Scientist: The target is a bacterial polyprenyl synthetase family protein: MTEISSHLIYGGGKRIRPMVTLLAFKAFGGKKVEDIVDIATAIELIHTATLLHDDIIDGAEFRRGKESAYKKFGLKATLVTGDFLFIKAFEFAGKFDDTVVQWTADACTRLTEGEMLQGFFNRNTDVTFEDYLEIVRRKTASLFQTGARVGAYLAGANPSVVKKMDQYGLNLGIAFQMIDDVLDIVGHKELLGKPIGMDLRDGNPSLPIILALNARQKAVTEAFECSQPTNAEIREAIEAISQGTAIQQAKTFSKSYAGRAFTLIRKLPPSLGRNGLKTLVQLIVERDF

The starting design is a 63-residue minibinder: MLTPEERKLLAELDKAFDRFLDRLAKEAREDGLDLDDLEEIRRIYQAFNKFIQKIVERIRRRQ

Co-folded model of the target and the binder:
């Protein structure tokens, strides 16, 4: 359980989702910190549970520079711990009204749909940019959306503001995932806490991979289609992606979605909450891990 | 009880959060905002981390 404990406490920069919730709450006049901490905790517990279950699904050997909980403790312990975190998350969300509970449940449904959709496109060279966006909206952006809209909702914001914050979270989450995809190809192993090229090895249709497939880069197509690509095949595909335009294109897409997120909050009166939401947009685009 | 490795990772999270607050404080000051609420944001972050630690301790006891 020590490695599972590390997933819960020390997940690195993955606490951004509860921060979105807290900052949205403050941006619209939220006063009682105690009112928001439970739902922000629920969101992070859901995220952590999905990481544990994803490691099982992907057969992951490493998480955050350490042996994965699945690899160290096995299937049963990892699966049951993820289930416990989901149940605990709804214990926290259940303290709120039906709207908050329903939005939390909808987010979990979308996460599951996104994982299934990603699996459908596993090693599928016909995957499109729109297919990628649908995966990311569901698998990644759903918790950002729910966090932002719940924060604004619990602060008493009107429905049109809640809808804007839902869209802020959507665009922020997409931009966030696009940078994660870039870092899987060109990041430093030490900063990431995992080997580079995992999306190629797992056959996951990440943005740089899709862009390289559209450019018909043979080394990328062959590695992506292969059920067990060799390390040499992975290195060749990474080099091909890095030498082309795919990385710069992916970064440009991320900046575009980050810009859309900023536009949704730009005209809000300055406040610590609003300025915090702006700072998150900047940090997501600028991150190198 | 936290292991030495867990303490190190928590310290790295705290440093990242302090960097976020420093950048927020700078931009908020440039906009003429009162910074009194920064300590409230820090308290929220600490409360969230304490809740996570309580969950971890419960999991450890069930071993």
């Amino acid at each position: 359980m020590t490695e599972i404990s590390s997933h819960l406490i020390y997940g690195g920069g993955k606490r951004i989702r509860p921060m979105v919730t807290l900052l949205a709450f403050k941006a619209f006049g939220g006063k009682k910190v105690e009112d928001i901490v439970d739902i922000a905790t629920a969101i992070e517990l859901i995220h952590t549970a999905t990481l544990l279950h994803d490691d099982i699904i992907d057969g992951a050997e490493f998480r955050r520079g350490k042996e994965s909980a699945y690899k160290k403790f096995g299937l049963k312990a990892t699966l049951v711990t993820g289930d416990f975190l989901f149940i605990k998350a709804f214990e926290f969300a259940g303290k709120f009204d039906d709207t908050v509970v329903q939005w939390t449940a909808d987010a979990c449904t979308r996460l599951t749909e996104g994982e299934m959709l990603q699996g459908f496109f596993n090693r599928n060279t016909d995957v499109t940019f729109e297919d990628y966006l649908e995966i990311v909206r569901r698998k990644t952006a759903s918790l950002f959306q729910t966090g932002a809209r719940v924060g604004a909702y619990l602060a008493g914001a009107n429905p049109s503001v809640v809808k804007k914050m839902d869209q802020y979270g959507l665009n922020l989450g997409i931009a966030f995932q696009m940078i994660d995809d870039v870092l899987d190809i060109v990041g430093h192993k030490e900063l990431l806490g995992k080997p580079i090229g995992m999306d190629l090895r797992d056959g996951n249709p990440s943005l740089p991979i899709i862009l390289a497939l559209n450019a018909r880069q043979k080394a990328v197509t062959e590695a992506f289609e292969c059920s067990q690509p060799t390390n040499a095949e992975i290195r060749e595909a990474i080099e091909a992606i890095s030498q082309g335009t795919a990385i710069q294109q992916a970064k440009t897409f991320s900046k575009s979605y980050a810009g859309r997120a900023f536009t949704l909050i730009r005209k809000l009166p300055p406040s610590l909450g609003r300025n915090g939401l702006k700072t998150l947009v900047q940090l997501i685009v600028e991150r190198d891990f | 009880m936290l292991t030495p490795e867990e303490r190190k990772l928590l310290a790295e999270l705290d440093k990242a959060f302090d960097r976020f607050l420093d950048r927020l404080a700078k931009e908020a000051r440039e906009d003429g905002l009162d910074l009194d609420d920064l300590e409230e944001i820090r308290r929220i972050y600490q409360a969230f981390n304490k809740f996570i630690q309580k969950i971890v301790e419960r999991i450890r006891r069930r071993q």

Where does it sit?

Colleague: Its two helices lie against a mostly helical site. On helix 1, binder Phe20 nestles among target Met19, Leu23, Leu280 and Leu283. Helix 2 runs from target Leu272 past Lys26 and Thr41 to Phe84 and Lys88. All structures and binding outcomes here are computed, and none is measured.

Scientist: Binder Leu10, on helix 1, rests against target Tyr10. What does L10I do?

Colleague: Predicted binding is essentially unchanged. Isoleucine meets target Ile9 instead, apparently trading one hydrophobic contact for another. The starting design remains the incumbent, our best so far.

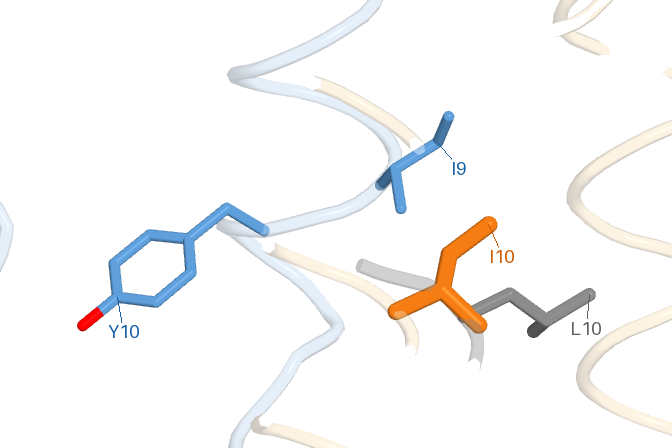
L10I beside target Ile9 and Tyr10, with the old side chain gray, the new one orange and target residues blue. The close-ups each come from a single predicted structure, whose polar contacts are dashed; the discussion ignores those that don't recur across predictions.

Scientist: Binder Glu6 also touches target Tyr10. How about E6D?

Colleague: The prediction stays level, so the substitution is not kept. Aspartate retains the charge and still reaches that ring, which may explain the tolerance.

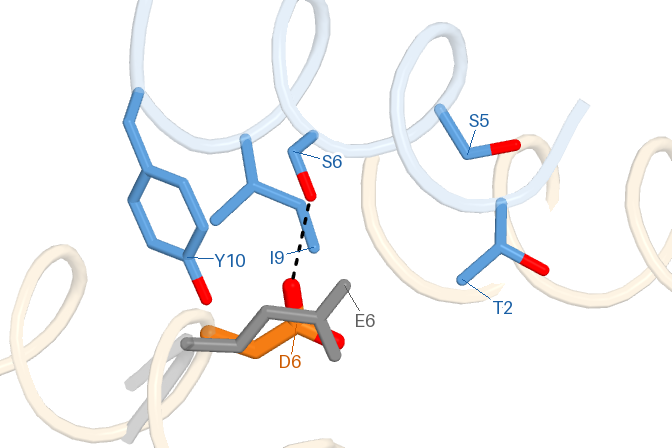
E6D with target Thr2, Ser5, Ser6, Ile9 and Tyr10.

Scientist: On helix 2, binder Arg58 sits near target Lys88. What comes of R58E?

Colleague: A predicted gain, making this the incumbent. Glutamate forms a salt bridge with that lysine, and both it and binder Arg62 lean on target Phe84. Relieving repulsion between two positive charges probably helps.

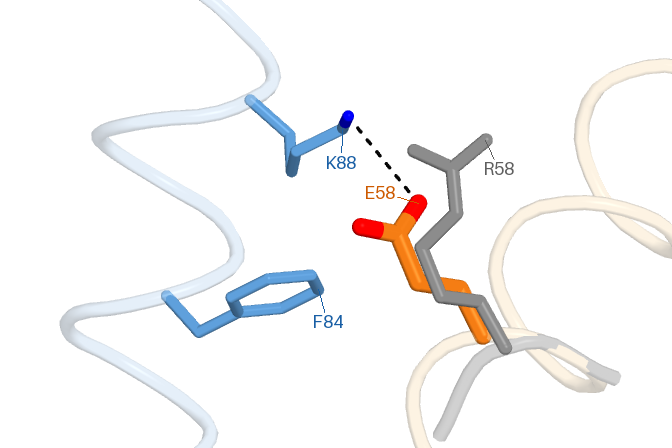
R58E with target Phe84 and Lys88.

Scientist: Binder Glu6 now touches target Ile9, and binder Phe17 meets target Met19. And E6D+F17V?

Colleague: That variant is a predicted loss. Aspartate hydrogen-bonds to target Ser6, while valine finds no lasting partner. Since E6D alone is neutral in the starting design, the likelier cause is removing the aromatic ring from the methionine.

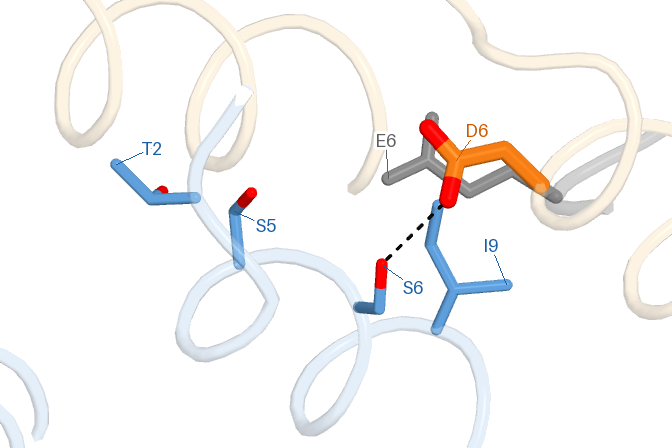
E6D with target Thr2, Ser5, Ser6 and Ile9.

Scientist: E58I+R60K changes the glutamate paired with target Lys88 and the arginine hydrogen-bonded to target Ser5. What happens?

Colleague: It is a predicted tie, and the incumbent stays. Isoleucine only grazes target Phe84, as lysine does target Ser5. This suggests that R58E helps more by removing a positive charge than by adding a salt bridge.

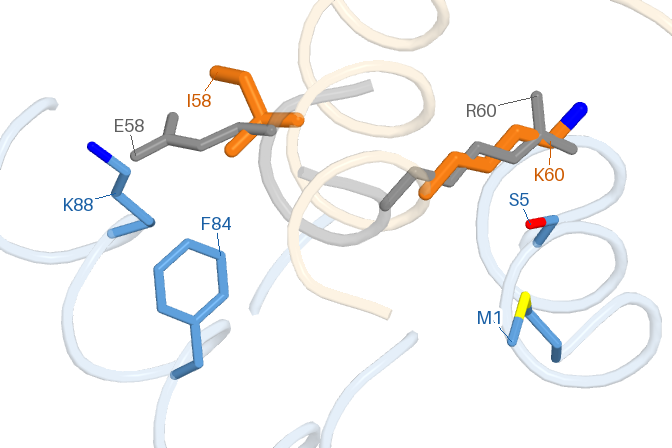
E58I+R60K with target Met1, Ser5, Phe84 and Lys88.

Scientist: Consider R23K+E27Q+F48R+F51H. Binder Arg23 pairs with target Glu286, and binder Glu27 skims target Asn275. Both phenylalanines touch target Thr41, the first also reaching target Arg15 and Pro18.

Colleague: The predicted loss is large, with no reliable placement of the binder. Putting arginine into an aromatic side chain's niche near target Arg15 is a plausible cause, but the four substitutions cannot be separated.

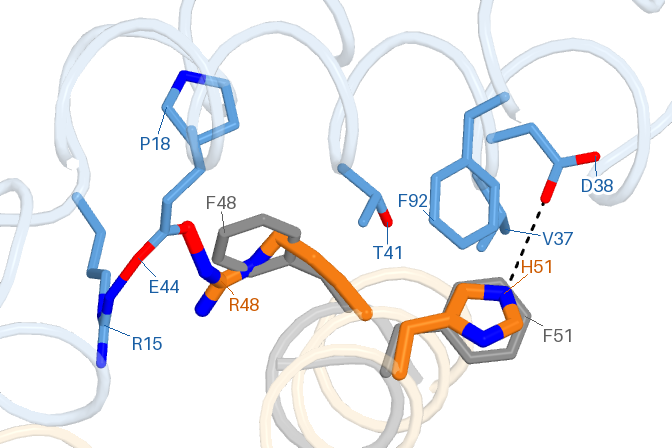
F48R+F51H with target Arg15, Pro18, Val37, Thr41, Glu44 and Phe92.

Scientist: What about L9F+L24N? Binder Leu9 contacts target Tyr10, and binder Leu24 covers target Leu272, Asn275 and Gly276.

Colleague: This brings a large predicted loss and leaves the binder's position uncertain. Polar asparagine may suit the leucine's patch poorly, though the bulkier phenylalanine could contribute.

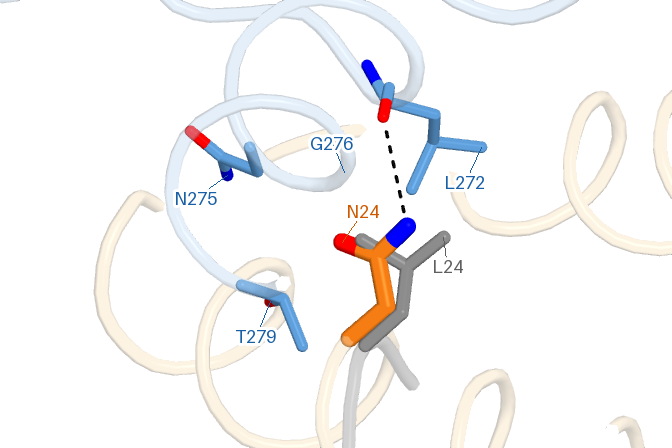
L24N with target Leu272, Asn275, Gly276 and Thr279.

Scientist: Binder Glu40, on helix 2, has a salt bridge to target Lys26. How does E40M fare?

Colleague: On its own it causes a large predicted loss. No dependable complex emerges, but uncharged methionine cannot make that bridge, so the pair probably helps anchor the helix.

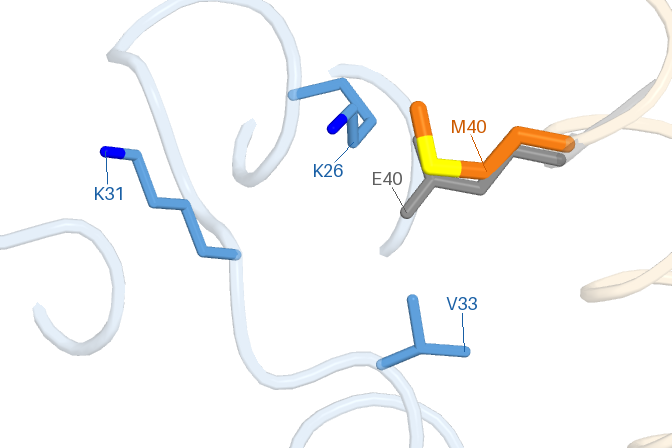
E40M with target Lys26, Lys31 and Val33.

Scientist: Binder Asp37 touches target Leu272, while binder Phe51 lies against target Val37, Thr41 and Phe92. What does D37E+F51S give?

Colleague: A large predicted gain, and both substitutions carry forward. Glutamate only brushes target Leu272, serine hydrogen-bonds to target Thr41, and binder Ile44 and Ile52 pick up target Lys26 and Glu44, respectively. A small polar side chain may let the helix settle better, although neither substitution is tested alone.

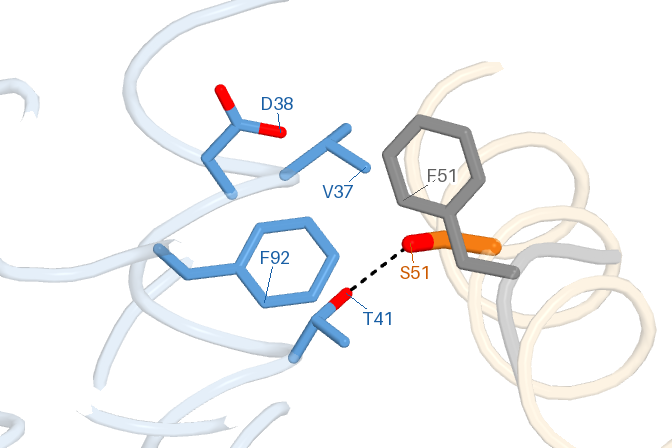
F51S with target Val37, Asp38, Thr41 and Phe92.

Scientist: And L10V+R23K+E27W+E37N? Here the leucine touches target Ile9, the arginine bonds to target Gln282 and Glu286, and both glutamates make only glancing contact.

Colleague: Together they produce a large predicted loss. Lysine keeps the salt bridge but drops the hydrogen bond to target Gln282, where tryptophan now lies, also covering target Lys278 and Thr279. Valine and asparagine scarcely reach the target. R23K appears in two large losses, which makes it suspect without isolating it.

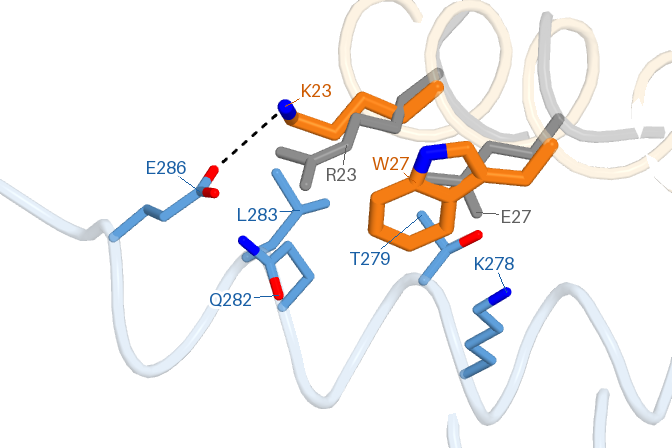
R23K+E27W with target Lys278, Thr279, Gln282, Leu283 and Glu286.

Scientist: Binder Ile52, on helix 2, sits against target Leu8 and Glu44. What follows from I52S?

Colleague: The result is a predicted loss. Serine gives up both contacts and merely skims target Ile9, so this position seems to need hydrophobic bulk.

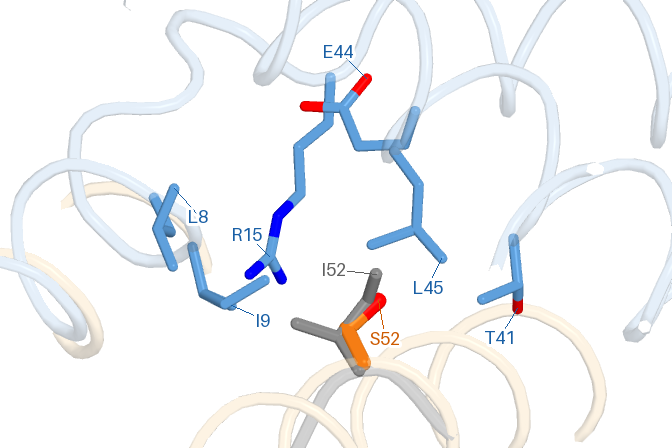
I52S with target Leu8, Ile9 and Glu44.

Scientist: Take E6D+A16K+E27S+I59V. Binder Glu6 contacts target Ser6 and Ile9, the alanine has no steady partner, binder Glu27 grazes target Asn275, and the isoleucine meets target Phe84.

Colleague: With a predicted gain, this becomes the incumbent. Lysine hydrogen-bonds to the backbone of target Gly13, and serine to target Asn275. Valine touches target Ser5 and Phe84, aspartate stays on target Ile9, and binder Asp31 gains a salt bridge to target Arg274. The added polar contacts may be responsible, but no single substitution can take the credit.

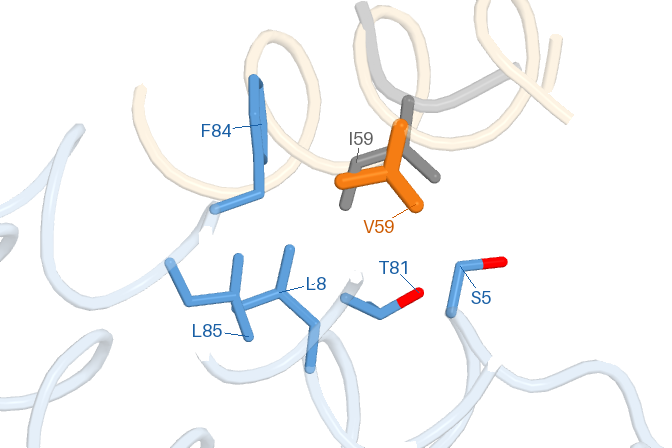
I59V with target Ser5, Leu8, Thr81, Phe84 and Leu85.

Scientist: How about L9H+L13R+K16I+S51L? Both leucines touch target Tyr10, the second also target Arg15, while the lysine and serine hydrogen-bond to target Gly13 and Thr41.

Colleague: It comes out as a predicted loss. Histidine retains contact with target Tyr10, but arginine brings positive charge beside target Arg15. Isoleucine reaches target Phe289 and leucine target Thr41 and Phe92, with both hydrogen bonds gone. Repulsion and the missing bonds could each matter.

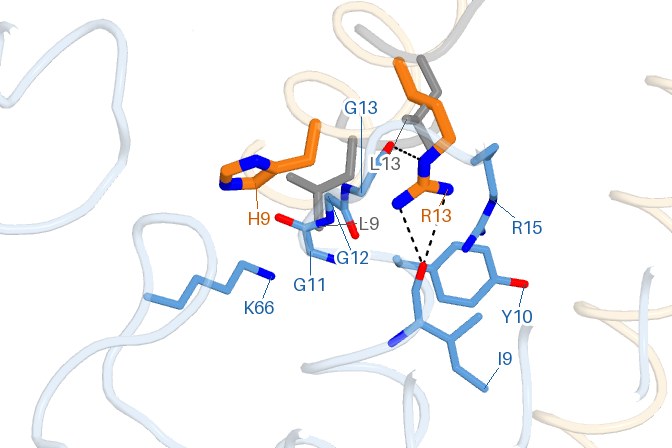
L13R+L9H with target Tyr10, Gly11, Gly13, Arg15 and Lys66.

Scientist: In R23S+S27H+F48H+V59F, the old residues contact target Glu286, Asn275, Arg15 and Phe84, respectively, among others. What is the effect?

Colleague: A loss is predicted. Serine lacks the salt bridge to target Glu286, and binder His27 hydrogen-bonds to target Thr279. Binder His48 bonds to target Thr41 but leaves target Arg15, while the new phenylalanine adds target Ile4, Leu8 and Thr81. The new contacts apparently fail to repay those lost.

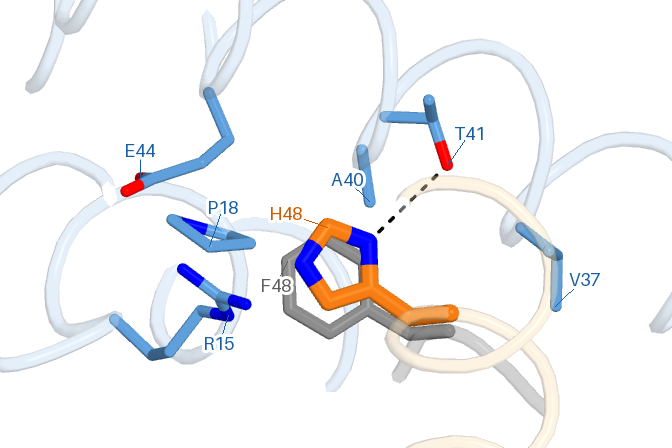
F48H with target Arg15, Pro18, Ala40, Thr41 and Glu44.

Scientist: And P4E+K16P+L38I+N49D? The old proline has no regular partner, the lysine bonds to target Gly13, the leucine touches target Leu272, and the asparagine brushes target Arg15.

Colleague: The combination shows a predicted loss, despite aspartate forming a salt bridge with target Arg15. Glutamate stays unengaged and isoleucine keeps the leucine's contact. Binder Pro16 touches target Phe289 but loses the hydrogen bond and may distort helix 1, making it the likeliest cause.

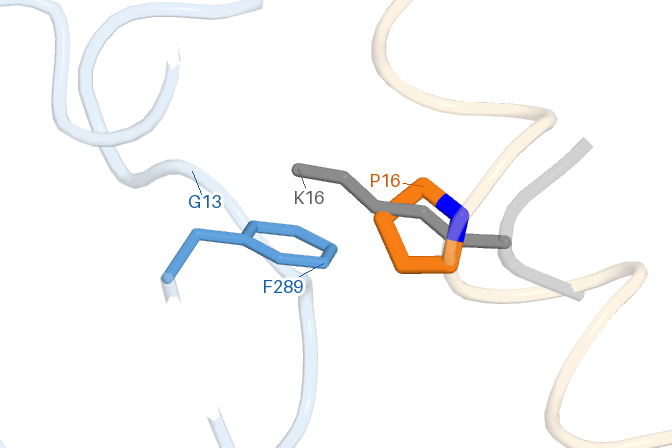
K16P with target Gly13 and Phe289.

Scientist: Which design is best overall?

Colleague: The one carrying E6D+A16K+E27S+D37E+F51S+R58E+I59V, a large predicted gain over the start: MLTPEDRKLLAELDKKFDRFLDRLAKSAREDGLDLDELEEIRRIYQAFNKSIQKIVEEVRRRQ

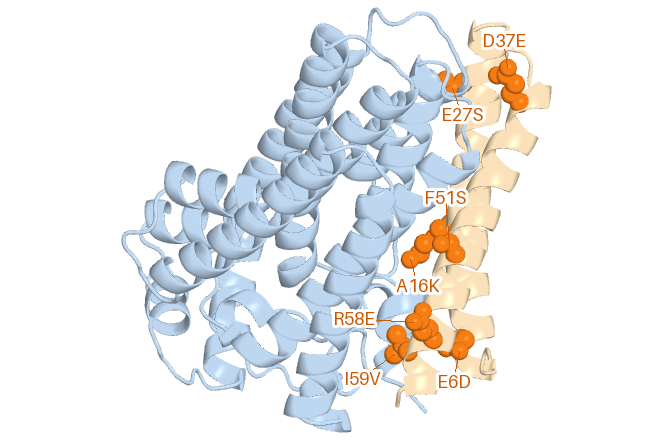
The final complex, with the target pale blue, the binder pale orange and side chains that differ from the start as orange spheres.

Scientist: What does this target want from a binder?

Colleague: The predictions favor hydrophobic packing flanked by matched charges. Single substitutions give the firmest evidence: keep binder Glu40 opposite target Lys26, keep bulk at binder Ile52, and prefer glutamate to arginine opposite target Lys88, where isoleucine also seems acceptable.

Combined substitutions more tentatively favor binder Phe17, Leu24 and Phe48 for packing, Arg23 for its salt bridge, and Lys16, Ser27 and Ser51 for hydrogen bonds. Binder Phe20 is well embedded in the modelled interface but is never varied. The predictions argue against positive charge beside target Arg15 or Lys88, polar replacements at binder positions 24, 48 and 52, and proline in the middle of helix 1.